The target is a DUF7673 domain-containing protein, or possibly one domain of it. The site combines a largely hydrophobic helical face, flanked by charged residues, with a neighbouring loop and helix. The binder is a 112-residue nanobody, numbered sequentially rather than by an antibody scheme. All structures and binding changes here come from computational prediction, not from the bench.

Target sequence: MPEDQLKNTLDELFQYQTERPAIRKAGIDALVRLVPVALRDTGQSGVVARFLLGLYNGPAHPFDLTELRRLDVGLFDDFIAVLRLDNTPEQEVHTYLPNGDAIWQELRGNWA

Starting nanobody: EVQLVESGGGLVQAGGSLRLSCVASGITIDDSSMAWYRQPPGNERDWVATIIDDFTFYADSVKGRFTVSRDNAKNTLYLQMNSLEPEDTATYYCWDHNYDIWGQGTLVTVSS

Here is the predicted structure of the unmutated complex.
Amino acid sequence: MPEDQLKNTLDELFQYQTERPAIRKAGIDALVRLVPVALRDTGQSGVVARFLLGLYNGPAHPFDLTELRRLDVGLFDDFIAVLRLDNTPEQEVHTYLPNGDAIWQELRGNWA
Amino acid sequence: EVQLVESGGGLVQAGGSLRLSCVASGITIDDSSMAWYRQPPGNERDWVATIIDDFTFYADSVKGRFTVSRDNAKNTLYLQMNSLEPEDTATYYCWDHNYDIWGQGTLVTVSS
């Protein structure tokens, strides 16, 4: 029914407006936590770096989903928060951080 | 109350040095993502430097001349500015990502 479709569309718009600020904050906070992990030399650094680069340029940096099995729970939860943010992109992932260009430039240099 | 207070600005001749301080109260800065920005007269606010954990990042225009650091015991973020140039003239602001708060700024004037 057209009336049912209109109501569902309006409900989805209200839900988006309500949830978006929290999703944005959680995703940006997660990005800030992931950056130092990606820049360090730990067993999980490569997985995090490839994830961040893939969000920036997927064709250049394909991500192997089985790498997610190597993450501890905290890092996995951070990945999910970033994916919720980027799933409905408002802007490029690196632009959520004021120093994003510098961060991704370093990531590309390390893992290109 | 959460507060950032900048100090250390002033008038300095080209080639000179200044050290800016940003004292935080009501929060602990030891793991925060923090940054320095500057706003030249009549211009937009520009990113200068960021510190995340142990990692530091700099705008190209200040690389090699400016150093960001923090002293956790004093809950203070620093910006050491060397080889100052007239184009460095601006109001310098300290910013904390976690709380999304700004200081009130400190004016740096570099004379030729």
């Amino acid at each position: 029914m057209p009336e049912d479709q209109l109501k569902n569309t309006l409900d989805e718009l209200f839900q988006y407006q309500t949830e978006r600020p929290a999703i944005r904050k959680a995703g940006i906070d997660a990005l800030v936590r992931l950056v130092p992990v990606a820049l360090r030399d730990t067993g999980q650094s490569g997985v995090v770096a490839r994830f961040l680069l893939g969000l920036y340029n997927g064709p250049a940096h394909p991500f192997d989903l089985t790498e997610l099995r190597r993450l501890d729970v905290g890092l996995f939860d951070d990945f999910i928060a970033v994916l919720r943010l980027d799933n409905t992109p408002e802007q490029e992932v690196h632009t959520y951080l004021p120093n994003g260009d510098a961060i991704w430039q370093e990531l590309r240099g390390n893992w290109a | 109350e959460v507060q950032l207070v900048e100090s250390g600005g002033g008038l300095v001749q080209a080639g000179g040095s200044l050290r800016l301080s940003c004292v935080a109260s009501g929060i602990t800065i030891d793991d925060s993502s923090m940054a320095w920005y500057r706003q030249p007269p009549g211009n937009e606010r520009d990113w200068v430097a960021t510190i995340i954990d142990d990692f530091t990042f700099y705008a190209d225009s200040v690389k090699g001349r400016f150093t960001v650091s923090r002293d956790n015991a004093k809950n203070t973020l620093y910006l050491q500015m060397n080889s100052l140039e007239p184009e460095d003239t601006a109001t310098y602001y300290c910013w904390d990502h976690n709380y999304d708060i700004w200081g009130q700024g400190t004016l740096v004037t570099v004379s030729s």

At the outset, CDR2 supplies most of the contacts. Its I52, D53 and F55 gather around the target's P36, F55 also reaches L39 and R40, and both D53 and D54 form salt bridges with R40. The binder's F57 lies against the target's L39, A102 and I103, while Y37, W47 and T50 meet the target loop at P98 and N99. From CDR3, H97 rests on the target's I28 and V32 and hydrogen-bonds to D29. Each mutant is built on the working design, the best so far, and compared with it.

The binder with S33A and D53M should bind the target less avidly than the starting design. S33, in CDR1, only grazes the target's V32, whereas D53 covers P36 and pairs with R40. The mutant has no reliable pose. Losing the charge pair is a plausible cause, but the two mutations cannot be separated.

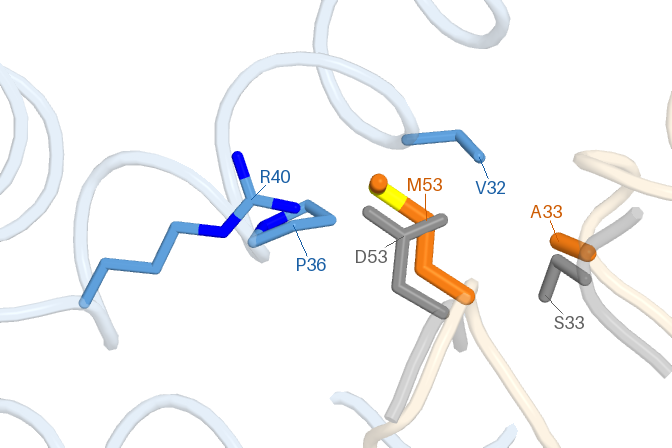
The binder's S33A and D53M near the target's V32, P36 and R40, with old side chains gray, new ones orange and target residues blue. Here and below, any dashes link polar atoms that lie close in one sampled model; the discussion ignores those that don't recur across predictions.

Carrying I52F and D53L, the binder is predicted to bind worse, and the starting design stays. Both original residues touch the target's P36. The mutant adds bulk there and removes a carboxylate facing R40. Either could matter, and with no dependable pose I cannot say which.

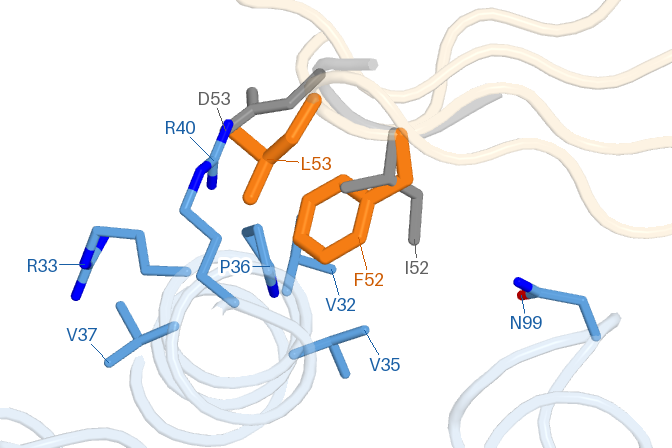
I52F and D53L laid onto the earlier design's pose, near the target's V32, V35, P36 and R40.

H97Q on the binder raises predicted binding and gives a new working design. Glutamine keeps the histidine's packing on the target's I28 and V32, but trades the hydrogen bond to D29 for one to the backbone of the target's Y96. Elsewhere, the binder's S33 settles onto V32 and the backbone of its N98 bonds to the target's K25. The flexible amide may let the neighbouring residues seat more closely.

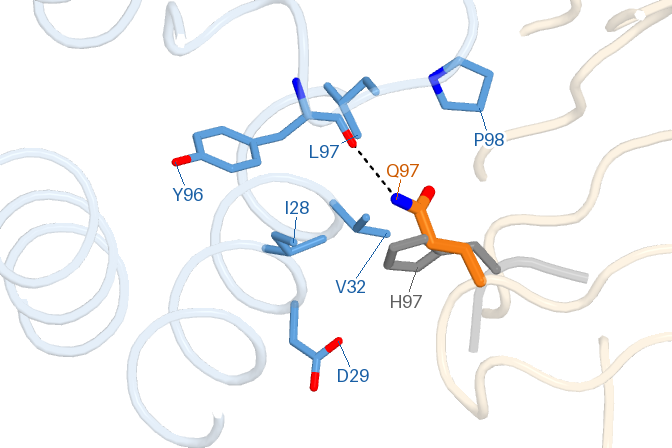
H97Q with the target's I28, D29, V32 and Y96.

With I52A and Q97Y, the binder should bind far less avidly than the working design. Alanine removes most of the side chain that meets the target's P36, and tyrosine puts a large ring where glutamine fits against I28 and V32. No trustworthy pose emerges, and this pair alone cannot apportion the loss.

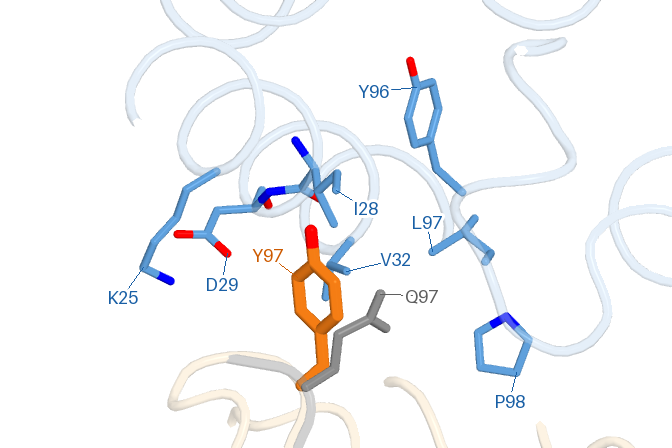
Q97Y laid onto the earlier design's pose, with the target's I28, D29, V32 and Y96.

Carrying Q97Y alone, the binder is expected to bind far worse, again without a reliable pose. The tyrosine is therefore enough to do the damage, and I52A remains unjudged. I suspect the ring is too large for the space beside the target's I28, V32 and Y96.

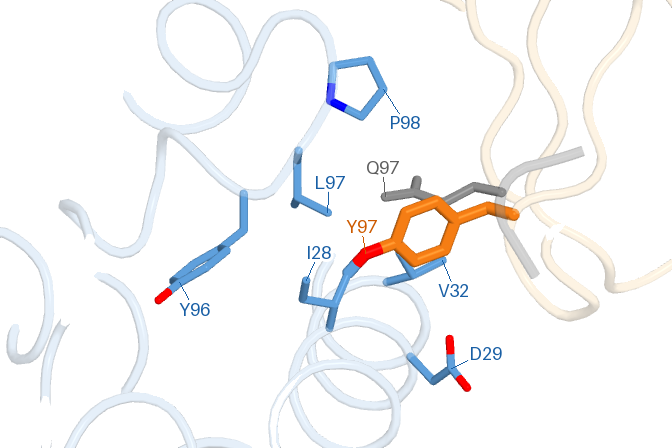
Q97Y beside the target's I28, V32 and Y96.

Q97N sends predicted binding sharply down and leaves the pose uncertain. Asparagine has the same amide as glutamine but is one methylene shorter, so it may be unable to cover the target's V32 and still reach a hydrogen-bond partner. Position 97 seems to need about the reach of glutamine or histidine, and Q97 stays.

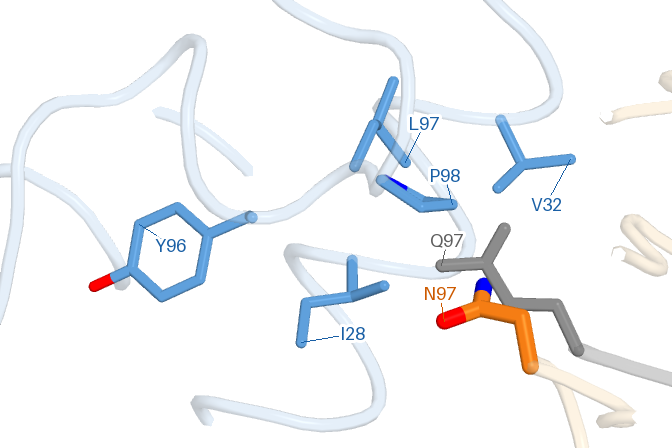
Q97N among the target's I28, V32 and Y96.

The binder with D54G should bind less avidly than the working design. The aspartate's salt bridge to the target's R40 goes, and glycine makes no lasting contact in its place. The binder's F57 picks up the target's L39, but that apparently does not compensate.

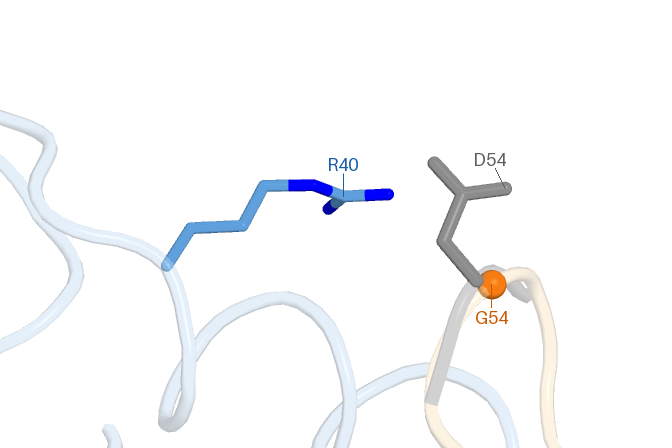
D54G and the target's R40.

Carrying D54E, the binder is predicted to bind better, and this becomes the working design. The contact is the same before and after, a salt bridge to the target's R40, so it does not explain the gain by itself. Taken with the glycine result, it suggests that the charge matters and that the longer side chain may present it more comfortably.

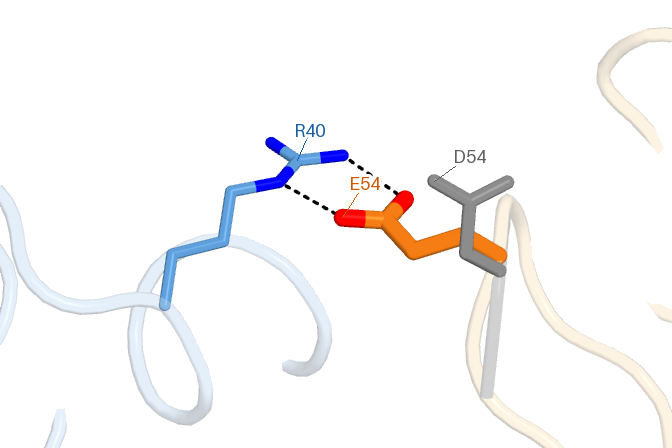
D54E and the target's R40.

I52F, now on its own, brings a large drop in computed binding, with no convincing pose. Isoleucine sits against the target's P36, and a rigid aromatic ring probably cannot fit there without pushing CDR2 off the helix. Being hydrophobic is evidently not enough at this position.

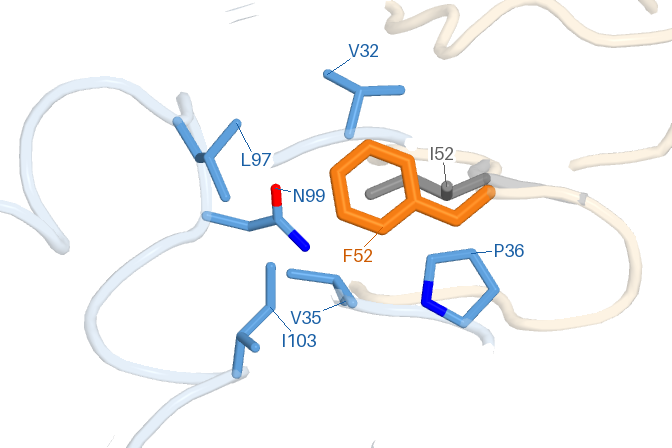
I52F near the target's V32, V35 and P36.

The binder with F57N should bind far less avidly. In the current working design, F57 rests on the target's N99 and I103. The mutant cannot be placed with confidence, but a small polar amide is presumably a poor substitute for a broad nonpolar ring over that isoleucine.

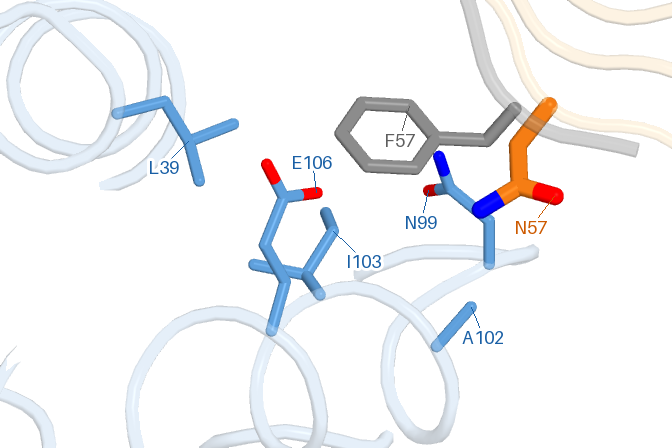
F57N with the target's L39, N99, A102 and I103.

Carrying F57L, the binder is also predicted to bind far worse and has no settled pose. Leucine keeps the hydrophobic character, so polarity alone cannot account for both results at 57. The size or flat face of phenylalanine seems to count against the target's N99 and I103, and F57 is retained.

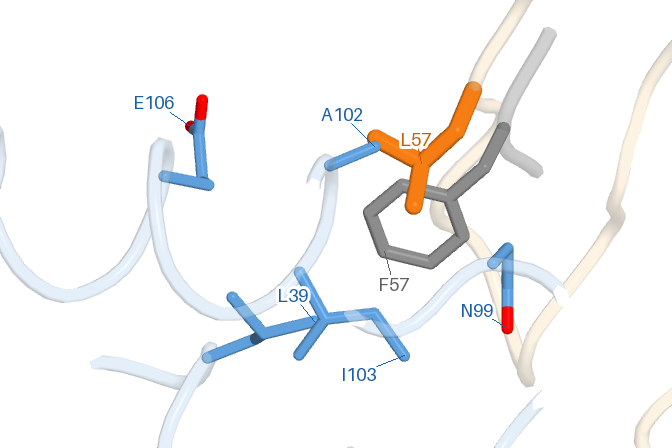
F57L with the target's L39, N99, A102 and I103.

S33M lifts predicted binding and is carried forward. Serine touches only the target's V32, whereas methionine keeps that contact and extends to L97 and P98. Its long, flexible, nonpolar side chain likely fills the space between the target's helix and loop. The binder's Q97 also switches its hydrogen bond from the target's Y96 backbone to D29.

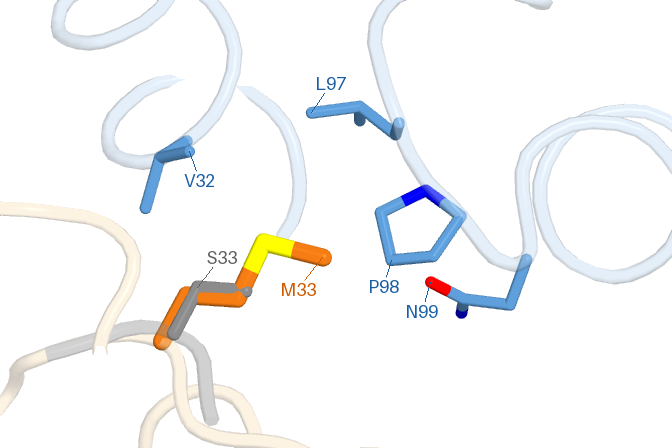
S33M with the target's V32, L97 and P98.

The binder with F55M should bind far less avidly than the working design. Phenylalanine spans the target's P36, L39 and R40, while methionine keeps the first two and loses R40. An aromatic face can lie along an arginine side chain, and here it may also steady R40 for its salt bridges, which would help explain so large an effect.

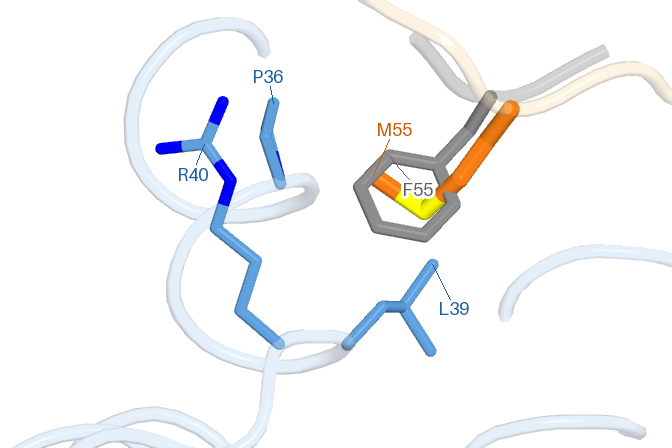
F55M against the target's P36, L39 and R40.

Carrying Y58Q and N98Y, the binder is expected to bind better, and both mutations enter the working design. Position 58, in CDR2, has no persistent target contact with either residue. At 98, in CDR3, tyrosine keeps the backbone hydrogen bond to the target's K25, gives up the asparagine's additional bond to that lysine, and lies against D29. The new packing is a plausible contributor, but neither mutation is tested alone.

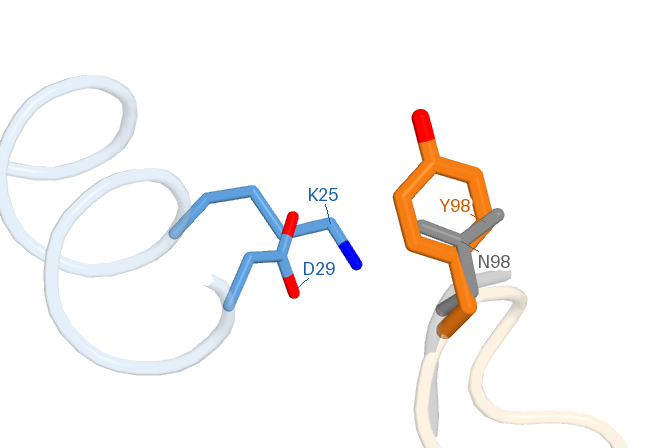
N98Y with the target's K25 and D29.

Q97H, which restores the original residue, lowers predicted binding, so glutamine stays. Both side chains touch the target's V32 and hydrogen-bond to D29, and histidine even adds I28. However, the binder's Y98 loses its packing on D29. The stiffer ring may suit its neighbours less well, consistent with the earlier preference for glutamine.

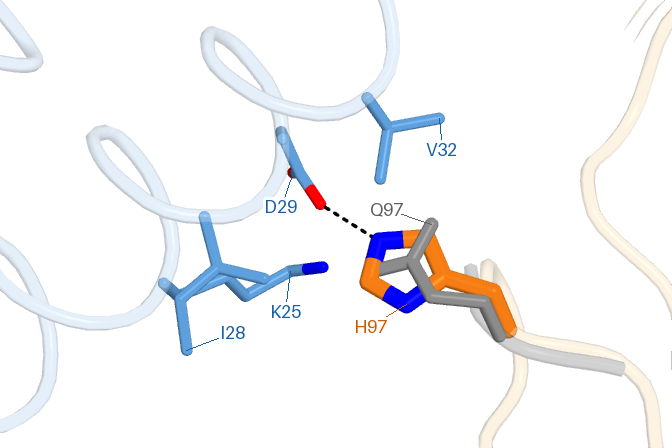
Q97H with the target's K25, I28, D29 and V32.

With F57L, tried again on this later background, the binder should bind far less avidly. This time there is a pose to inspect. Phenylalanine covers the target's L39, A102 and I103, but leucine reaches only the latter two. The binder's W47 gains a contact with A102, while its M33 loses the target's P98. I infer that the full ring is needed to bridge the two helices and keep the binder seated.

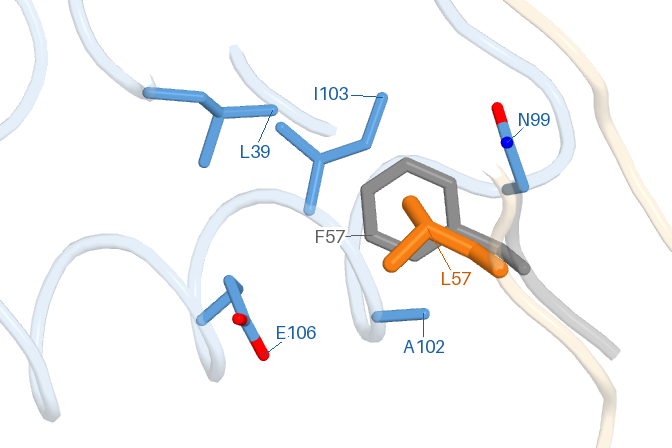
F57L among the target's L39, A102 and I103.

The best design overall carries S33M, D54E, Y58Q, H97Q and N98Y. It is predicted to bind far better than the starting nanobody, and its interface is modelled with confidence.

Final nanobody: EVQLVESGGGLVQAGGSLRLSCVASGITIDDSMMAWYRQPPGNERDWVATIIDEFTFQADSVKGRFTVSRDNAKNTLYLQMNSLEPEDTATYYCWDQYYDIWGQGTLVTVSS

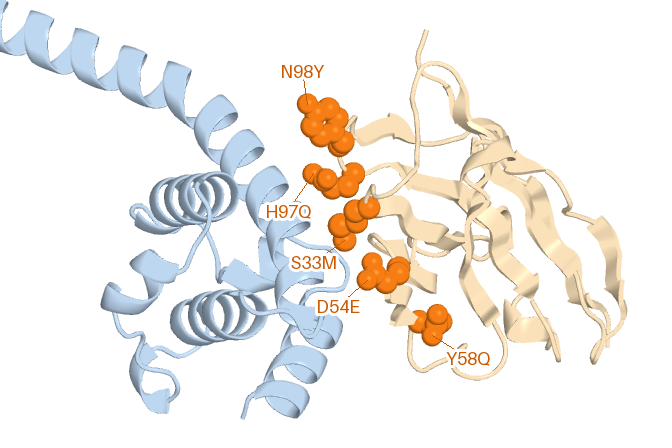
The whole final complex, with the target pale blue, the binder pale orange and side chains that differ from the start as orange spheres.

For this target, the predictions favor a closely fitted hydrophobic centre with polar contacts at either end. They favor phenylalanine at binder position 55, over the target's P36, L39 and R40, and at 57, across L39, A102 and I103. Isoleucine at 52 fits against the target's V32, V35 and P36, and methionine at 33 links V32 to L97 and P98. The binder's W47, T50 and W95 also meet the loop at P98 and N99, though they are never varied.

At one end, the target's R40 favors acidic partners: glutamate at binder position 54 and probably aspartate at 53, which is only changed alongside other mutations. At the other, glutamine at 97 is preferred for packing on the target's V32 while bonding to D29. Tyrosine at 98 sits by the target's K25 and D29, although its predicted benefit cannot be separated from Y58Q. The predictions argue against shrinking either phenylalanine, placing a ring at 52, removing the charge at 54, or making 97 as short as asparagine or as bulky as tyrosine.